How does a binder cover a greasy patch while satisfying the charges around it? That is the problem posed by this site on a PAS domain-containing protein from Pelagibius, where leucines and a proline lie near lysines, arginines and glutamates. The binder is an 85-residue helical minibinder, and each round compares one mutation with the parent sequence, meaning the best design so far. Every structure and every verdict on binding here is computed, not measured.

Target sequence: MENASVQSTADQIAKYLTEGDRLDAAACLDIEINGLKLVLDPAEADLPTDRQKLVLRYWQALPKVRDIPNQVKVEPEALLPALGYLMLVDVIEQPSGFRYSLYGSKIASIAGFDMTGKTVRDIATVNAIQLFFAACYRAVIILRRPLFTVHEAPPSITVSHWNRLILPLGRKGEIERFLVCNVPLHNGVVAV

Starting binder: SQEEIDEAFDEQEELLKIFVIKILMALDLLRAKLEIAYEKAKKEGSPLEEELKELIEKVEEAKEKVLEFLRENRAEIREAHREAR

A model of the two together, with the target as the first chain:
Amino acid sequence: MENASVQSTADQIAKYLTEGDRLDAAACLDIEINGLKLVLDPAEADLPTDRQKLVLRYWQALPKVRDIPNQVKVEPEALLPALGYLMLVDVIEQPSGFRYSLYGSKIASIAGFDMTGKTVRDIATVNAIQLFFAACYRAVIILRRPLFTVHEAPPSITVSHWNRLILPLGRKGEIERFLVCNVPLHNGVVAV
Amino acid sequence: SQEEIDEAFDEQEELLKIFVIKILMALDLLRAKLEIAYEKAKKEGSPLEEELKELIEKVEEAKEKVLEFLRENRAEIREAHREAR
Repeated sequence: MENASVQSTADQIAKYLTEGDRLDAAACLDIEINGLKLVLDPAEADLPTDRQKLVLRYWQALPKVRDIPNQVKVEPEALLPALGYLMLVDVIEQPSGFRYSLYGSKIASIAGFDMTGKTVRDIATVNAIQLFFAACYRAVIILRRPLFTVHEAPPSITVSHWNRLILPLGRKGEIERFLVCNVPLHNGVVAV
Repeated sequence: SQEEIDEAFDEQEELLKIFVIKILMALDLLRAKLEIAYEKAKKEGSPLEEELKELIEKVEEAKEKVLEFLRENRAEIREAHREAR
């Protein structure tokens, strides 16, 4: 996964989200991702789970500087029902790097690995998916707004789709971290 | 420098929160396993039903104590930070 490819894909995602009603996101990204859905500034109605609605409300209530919450820490007692589905993703080595500082136990159980301390490049998946995740985080840096994504899970696991709510956090208006609520669904039902 | 002091206290609170979150996640997984065992014991009329119910209650009590630990230690870190500013 090259920095130039991440930036280019992120620019295409940002353009799709802000300008194109009729553009196919998969065609725009020049990558093969099945069941792809992208929603900028999701409302609660766009989110399939109460856990994600809770996390969005938590984020919306945080004091902000230049539209970004002015904190990189989360308060776990406010997020108890969602904890196992949360990730914290740190921005490292701009523009190229994203590292997990927290990887939810429910996500790890379903995926079969725990990414805590590892980068997006280290995920045991295909390069196109690694690129997609990095590009989504980069697109949020560009747009400075929440992003909700859906994509099909690989057939090797028991879920059909990953549903990912991506919420920026930072200091003095600079995005430094993402609070991510990633929920695996199988036929519309939260897995495990 | 003041910036270095602020960063150190921010890091201390981050480590506390990550530690607490990992413990809460582990307790949630344990509770889930106990609930499966409890429902099986209940359906089969097993004498373990009462013991499993008590274990589930103890897990919830532990979760509350972990949250109390978080509140107390977070308050101490923030007080020490104010004094160091």

Problem: Compare the M25N variant with the parent sequence: which is predicted to bind more tightly?

Solution: The parent is. Met25, in the binder's first helix, rests against target Leu83, Gly84, Leu102, Gly104 and Ser105. Asparagine keeps only Leu83 and Ser105, and is probably too short and polar for this surface.

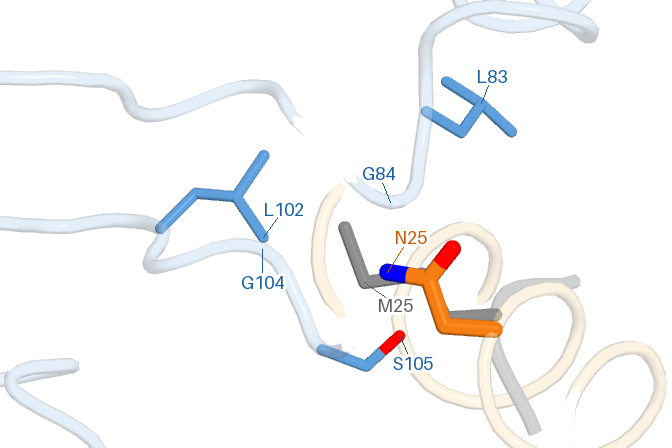
M25N near target Leu83, Leu102 and Ser105, with the old side chain gray, the new one orange and target residues blue. The close-ups each come from a single predicted structure, whose polar contacts are dashed; the discussion ignores those that don't recur across predictions.

Problem: Would E13D hurt the binder's grip?

Solution: Yes, it is expected to weaken binding. In the first helix, Glu13 leans on target Lys73, near like-charged Glu75. Aspartate forms a salt bridge with Lys73, but binder Arg74 and Arg78 lose theirs to target Glu77 and Glu75, respectively. A new bridge from binder Arg71 to Glu77 apparently cannot compensate.

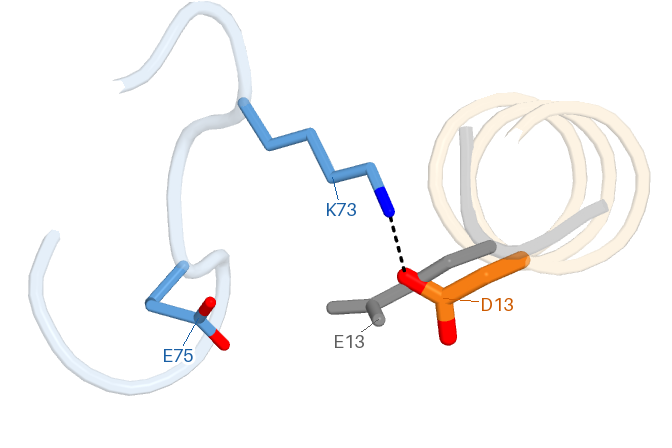
E13D beside target Lys73 and Glu75.

Problem: Does the E14Y variant lose affinity?

Solution: No, predicted affinity is preserved, and the parent stays. This first-helix position trades a salt bridge with target Arg177 for a hydrogen bond to it and packing against Arg177 and Lys73. Elsewhere, a bridge to target Lys106 appears while other Lys73 contacts vanish, so the changes may cancel.

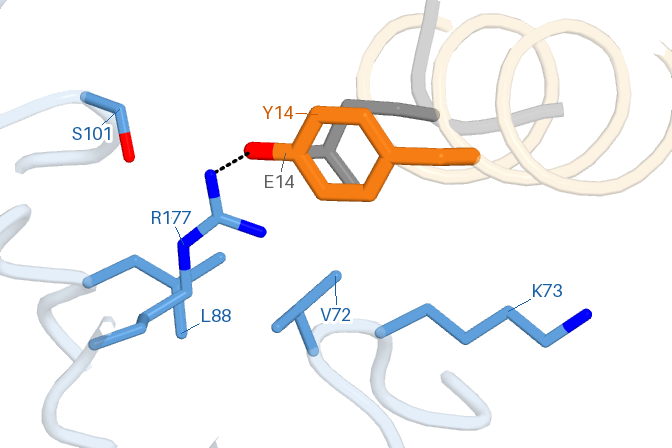
E14Y with target Lys73 and Arg177.

Problem: Does L67S undermine what the parent sequence does well?

Solution: Yes, predicted binding falls sharply. Leu67, in the second helix, meets target Leu80, whereas the serine variant cannot be placed reliably. A small hydroxyl group likely cannot replace that hydrophobic contact.

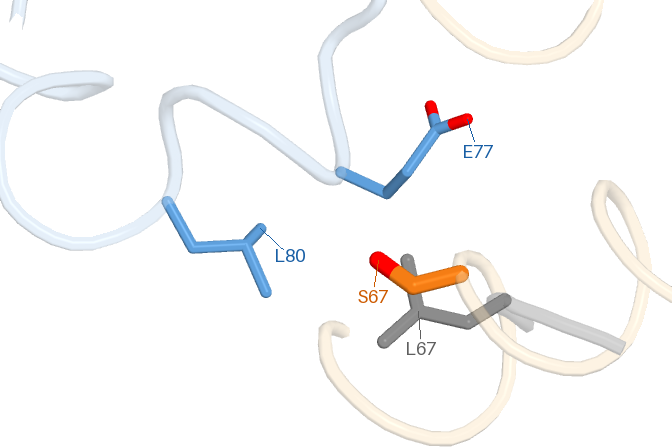
L67S near target Glu77 and Leu80.

Problem: Does I18V make the binder stickier?

Solution: No, it is modelled as less sticky. Ile18, in the first helix, reaches Leu102 on a target strand. Valine, a carbon smaller, only grazes target Ser101, suggesting that reach matters.

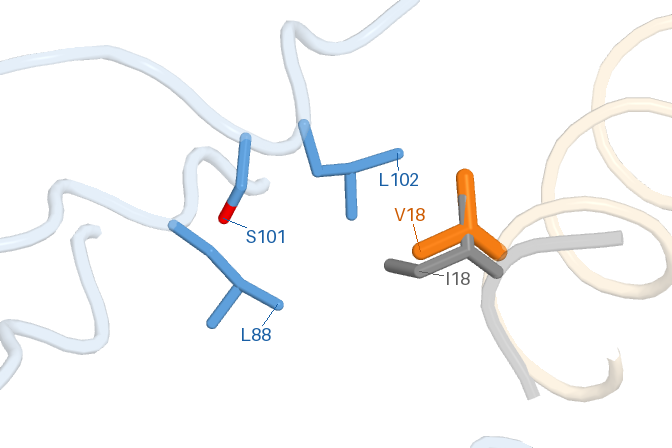
I18V among target Leu88, Ser101 and Leu102.

Problem: Which should bind more tightly, the L70Q variant or the parent sequence?

Solution: The parent, by a wide predicted margin. Leu70, in the second helix, covers target Pro76; with glutamine, no dependable complex emerges. A polar amide is probably a poor partner for proline's nonpolar ring.

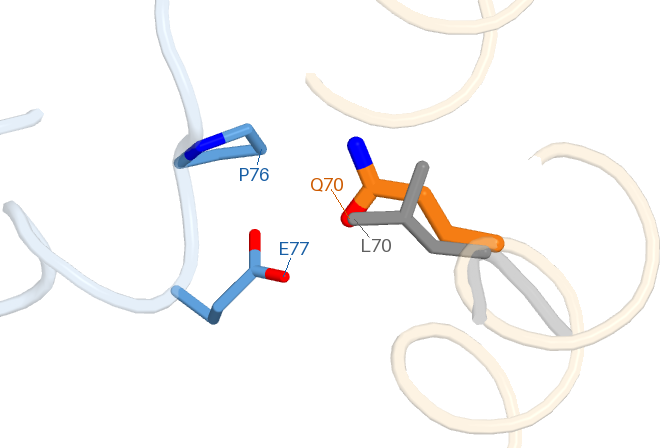
L70Q laid onto the parent's pose, by target Pro76 and Glu77.

Problem: Would I21F hurt the binder's grip?

Solution: No, the predicted grip improves, and this variant becomes the parent sequence. In the first helix, phenylalanine keeps isoleucine's contacts with target Pro76 and Leu102 and adds Val74 and Leu83, while binder Val20 also reaches Pro76. The broad ring seems to fill this hydrophobic patch more completely.

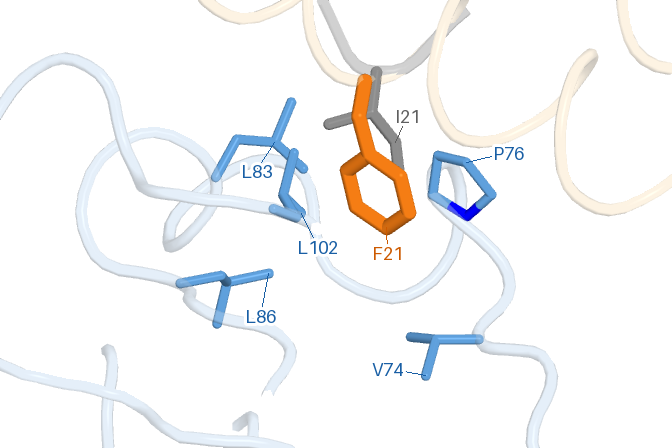
I21F among target Val74, Pro76, Leu83 and Leu102.

Problem: Does the K22M variant lose affinity?

Solution: Yes, computed affinity drops. Lys22, in the first helix, lies against target Leu102, forms a salt bridge with Asp114 and hydrogen-bonds to Thr116. Methionine merely brushes Leu102 and lacks the charged tip, which plausibly explains the loss.

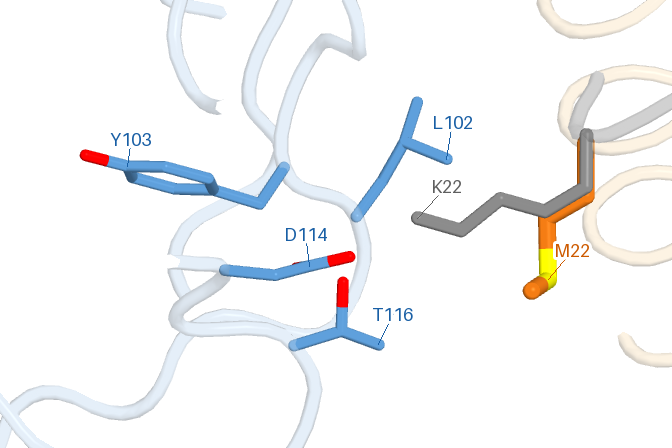
K22M with target Leu102, Asp114 and Thr116.

Problem: Does I18P undermine the parent's hold on the target?

Solution: Yes, severely, in the prediction. Binder Ile18 touches target Leu102, but the proline variant finds no trustworthy placement. Proline lacks a backbone amide hydrogen and may disrupt the first helix.

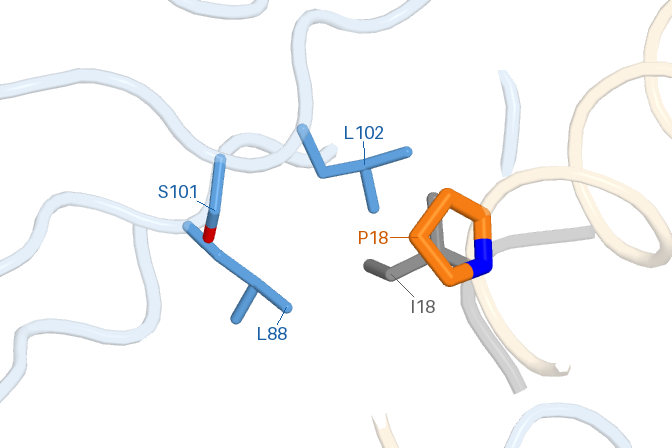
I18P laid onto the parent's pose, near target Leu88, Ser101 and Leu102.

Problem: Does L67P make the binder stickier?

Solution: No, it is predicted to be far less sticky. Binder Leu67 now sits against target Glu77 and Leu80; with proline, the binding mode is uncertain. Lost packing could explain this, as with serine, perhaps compounded by a distorted second helix.

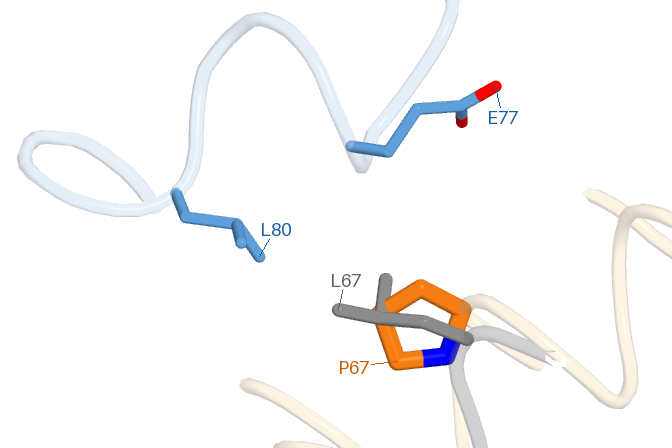
L67P beside target Glu77 and Leu80.

Problem: Set L24F against the parent sequence: which is expected to bind more tightly?

Solution: The parent is, by far. Leu24, in the first helix, contacts target Leu83, and the variant has no convincing bound arrangement. Phenylalanine is also hydrophobic, so its size or shape is the likelier trouble.

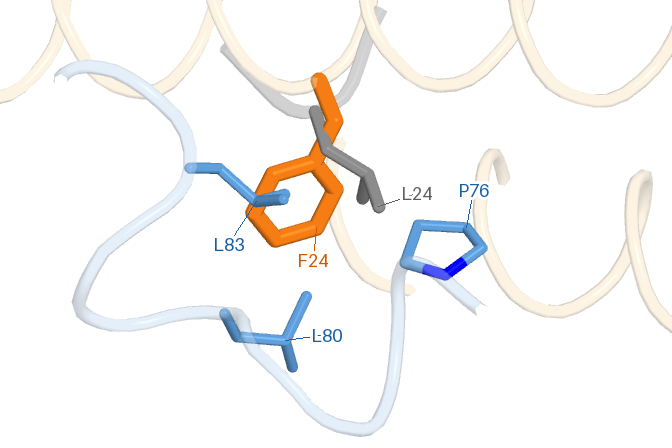
L24F near target Pro76, Leu80 and Leu83.

Problem: Would M25Q loosen the binder's grip?

Solution: Yes, modelled binding weakens. Glutamine retains methionine's contacts with target Leu83, Gly104 and Ser105 and hydrogen-bonds to the Leu83 backbone, but gives up Leu102. The new bond seems not to repay the lost hydrophobic contact.

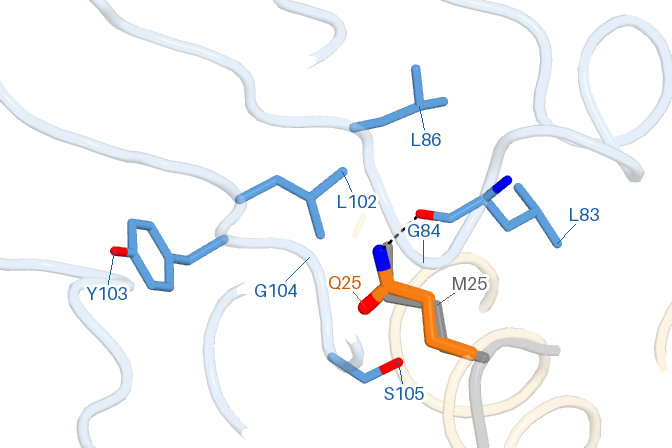
M25Q among target Leu83, Leu102, Gly104 and Ser105.

Problem: Does the R78K variant lose affinity?

Solution: No, predicted affinity holds, and the parent is kept. Arg78, in the second helix, forms a salt bridge with target Glu75, while lysine makes no lasting contact. That bridge may be dispensable because binder Lys17 and Arg74 also pair with Glu75.

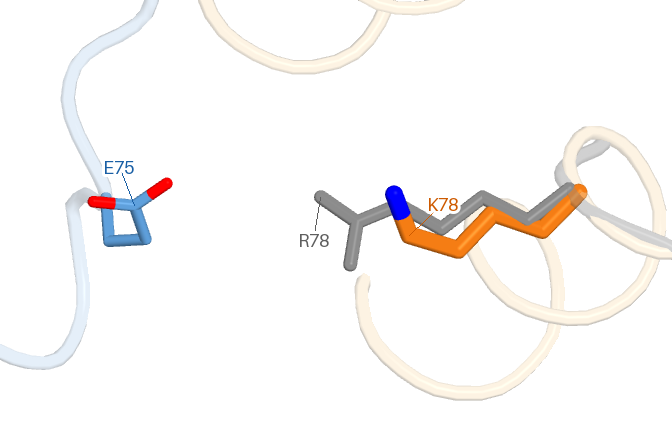
R78K with target Glu75.

Problem: Does F21D undermine what the parent sequence does well?

Solution: Yes, computed binding suffers greatly. Binder Phe21 nestles among target Val74, Pro76, Leu83 and Leu102. With aspartate, the binder sits differently and the new side chain pairs with target Lys106, probably because burying a charge in that patch is costly.

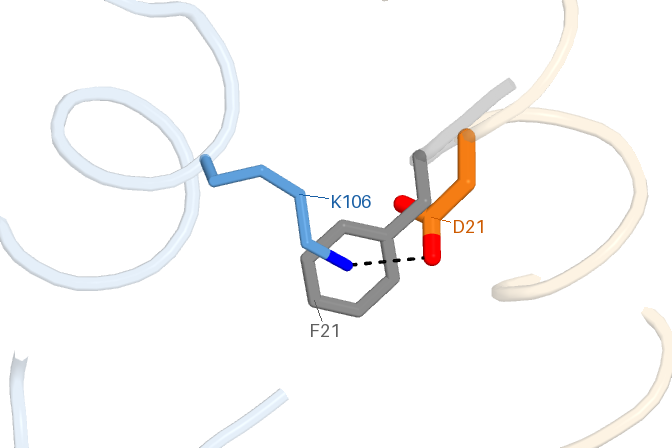
F21D by target Lys106, with the old binder laid onto the new pose.

Problem: Does E14D make the binder stickier?

Solution: Yes, it is predicted to be stickier, and the mutation is carried forward. Aspartate keeps the bridge to target Arg177 and adds contact with Lys73, which also pairs with binder Glu13. The shorter acid may suit this charged edge, although binder Lys22 loses its polar links and Lys17 nears like-charged Lys73, so the contacts are only a partial explanation.

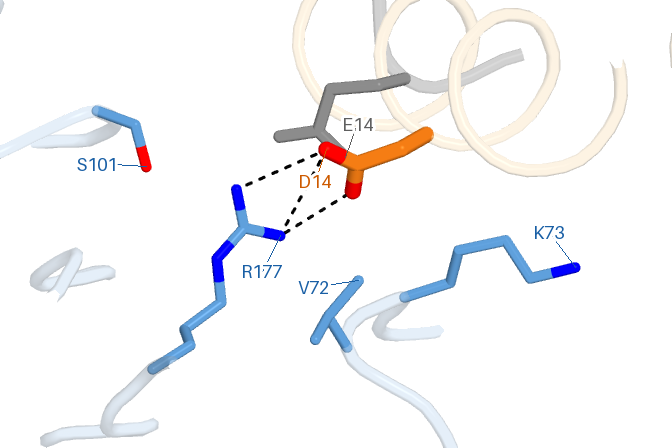
E14D beside target Lys73 and Arg177.

Problem: Which binds more tightly in the prediction, M25Y or the parent sequence?

Solution: The parent does. Tyrosine keeps target Leu83 but exchanges Leu102 and Gly104 for Gly84, Ser105 and Lys106. As in the asparagine and glutamine rounds, this position lets go of Leu102, suggesting that a flexible, nonpolar chain fits best.

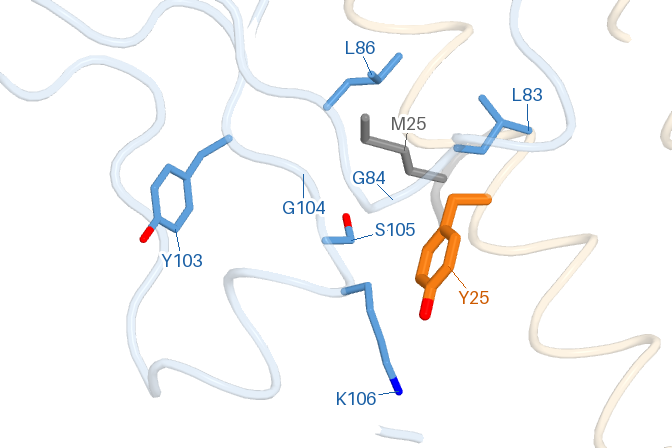
M25Y among target Leu83, Gly84, Ser105 and Lys106.

Problem: Would K63M hurt the binder's grip?

Solution: No, it is expected to improve it, and it joins the parent sequence. Lys63, in the second helix, has no stable target partner, and methionine only skims target Leu83. The benefit may be indirect: binder Met25 gains target Leu86, while binder Asp28 meets Leu83 and bridges to Lys106.

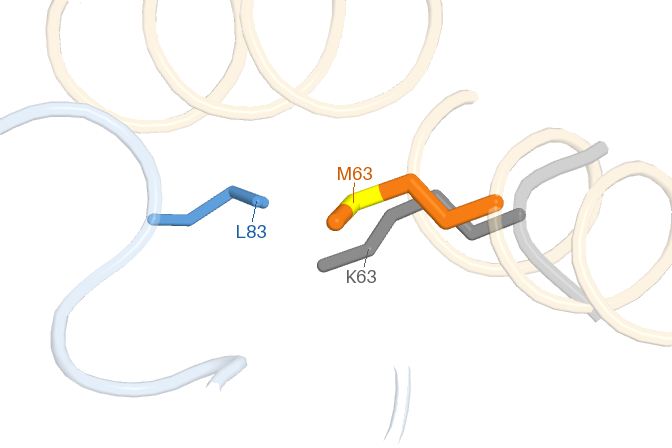
K63M near target Leu83.

Problem: Does the L24Q variant lose affinity?

Solution: Yes, the predicted loss is large. Glutamine still touches target Leu83, but binder Met25, Leu29 and Leu67 lose target Leu86, Ser109 and Leu80, respectively. A polar group here may unsettle the surrounding packing.

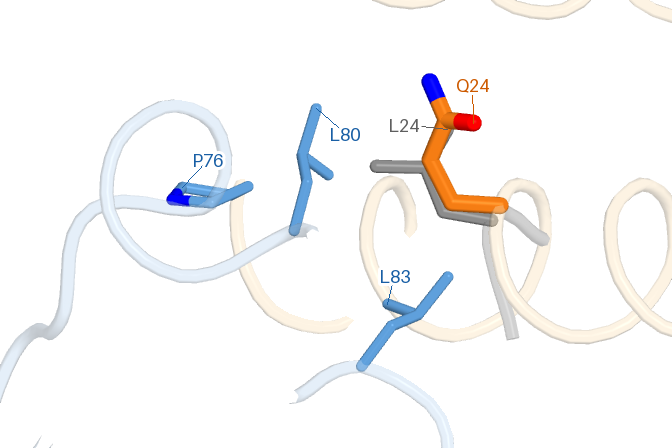
L24Q with target Pro76, Leu80 and Leu83.

The best design overall carries E14D+I21F+K63M and is predicted to bind far better than the start, with a confidently modelled interface.

Final binder: SQEEIDEAFDEQEDLLKIFVFKILMALDLLRAKLEIAYEKAKKEGSPLEEELKELIEKVEEAMEKVLEFLRENRAEIREAHREAR

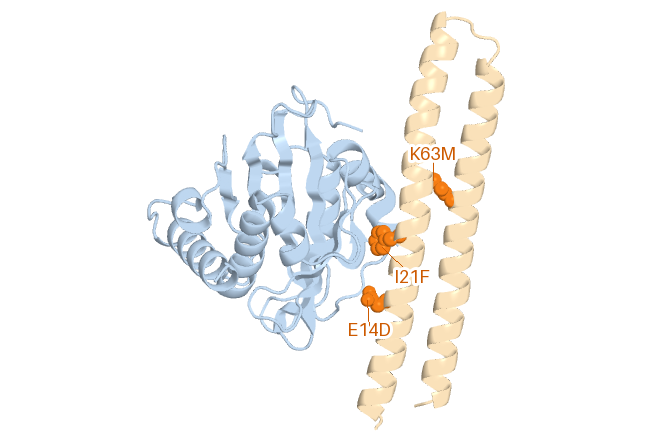
The final complex, with the target pale blue, the binder pale orange and side chains that differ from the start as orange spheres.

The predictions favor a closely fitted hydrophobic center. On the binder's first helix, that means an aromatic ring at 21 for target Val74, Pro76, Leu83 and Leu102, leucine at 24 for Leu83, flexible methionine at 25, and isoleucine at 18 facing the target's strands. On the second helix, Leu67 and Leu70 cover target Leu80 and Pro76, and methionine is preferred to lysine at 63.

Around that center, they favor complementary charges: binder Asp10, Glu13 and Asp14 toward the target's Lys73, Arg171 and Arg177 cluster, binder Asp28 toward target Lys106, and binder Lys17 and Arg74 toward target Glu75. Length matters, with glutamate preferred at binder position 13 and aspartate at 14. Lysine does better than methionine at 22, while 78 accepts either arginine or lysine.

The changes to avoid, by these predictions, are prolines in the helices, polar or charged groups in the hydrophobic center, a shorter side chain at binder position 18, and bulky rings at 24 or 25.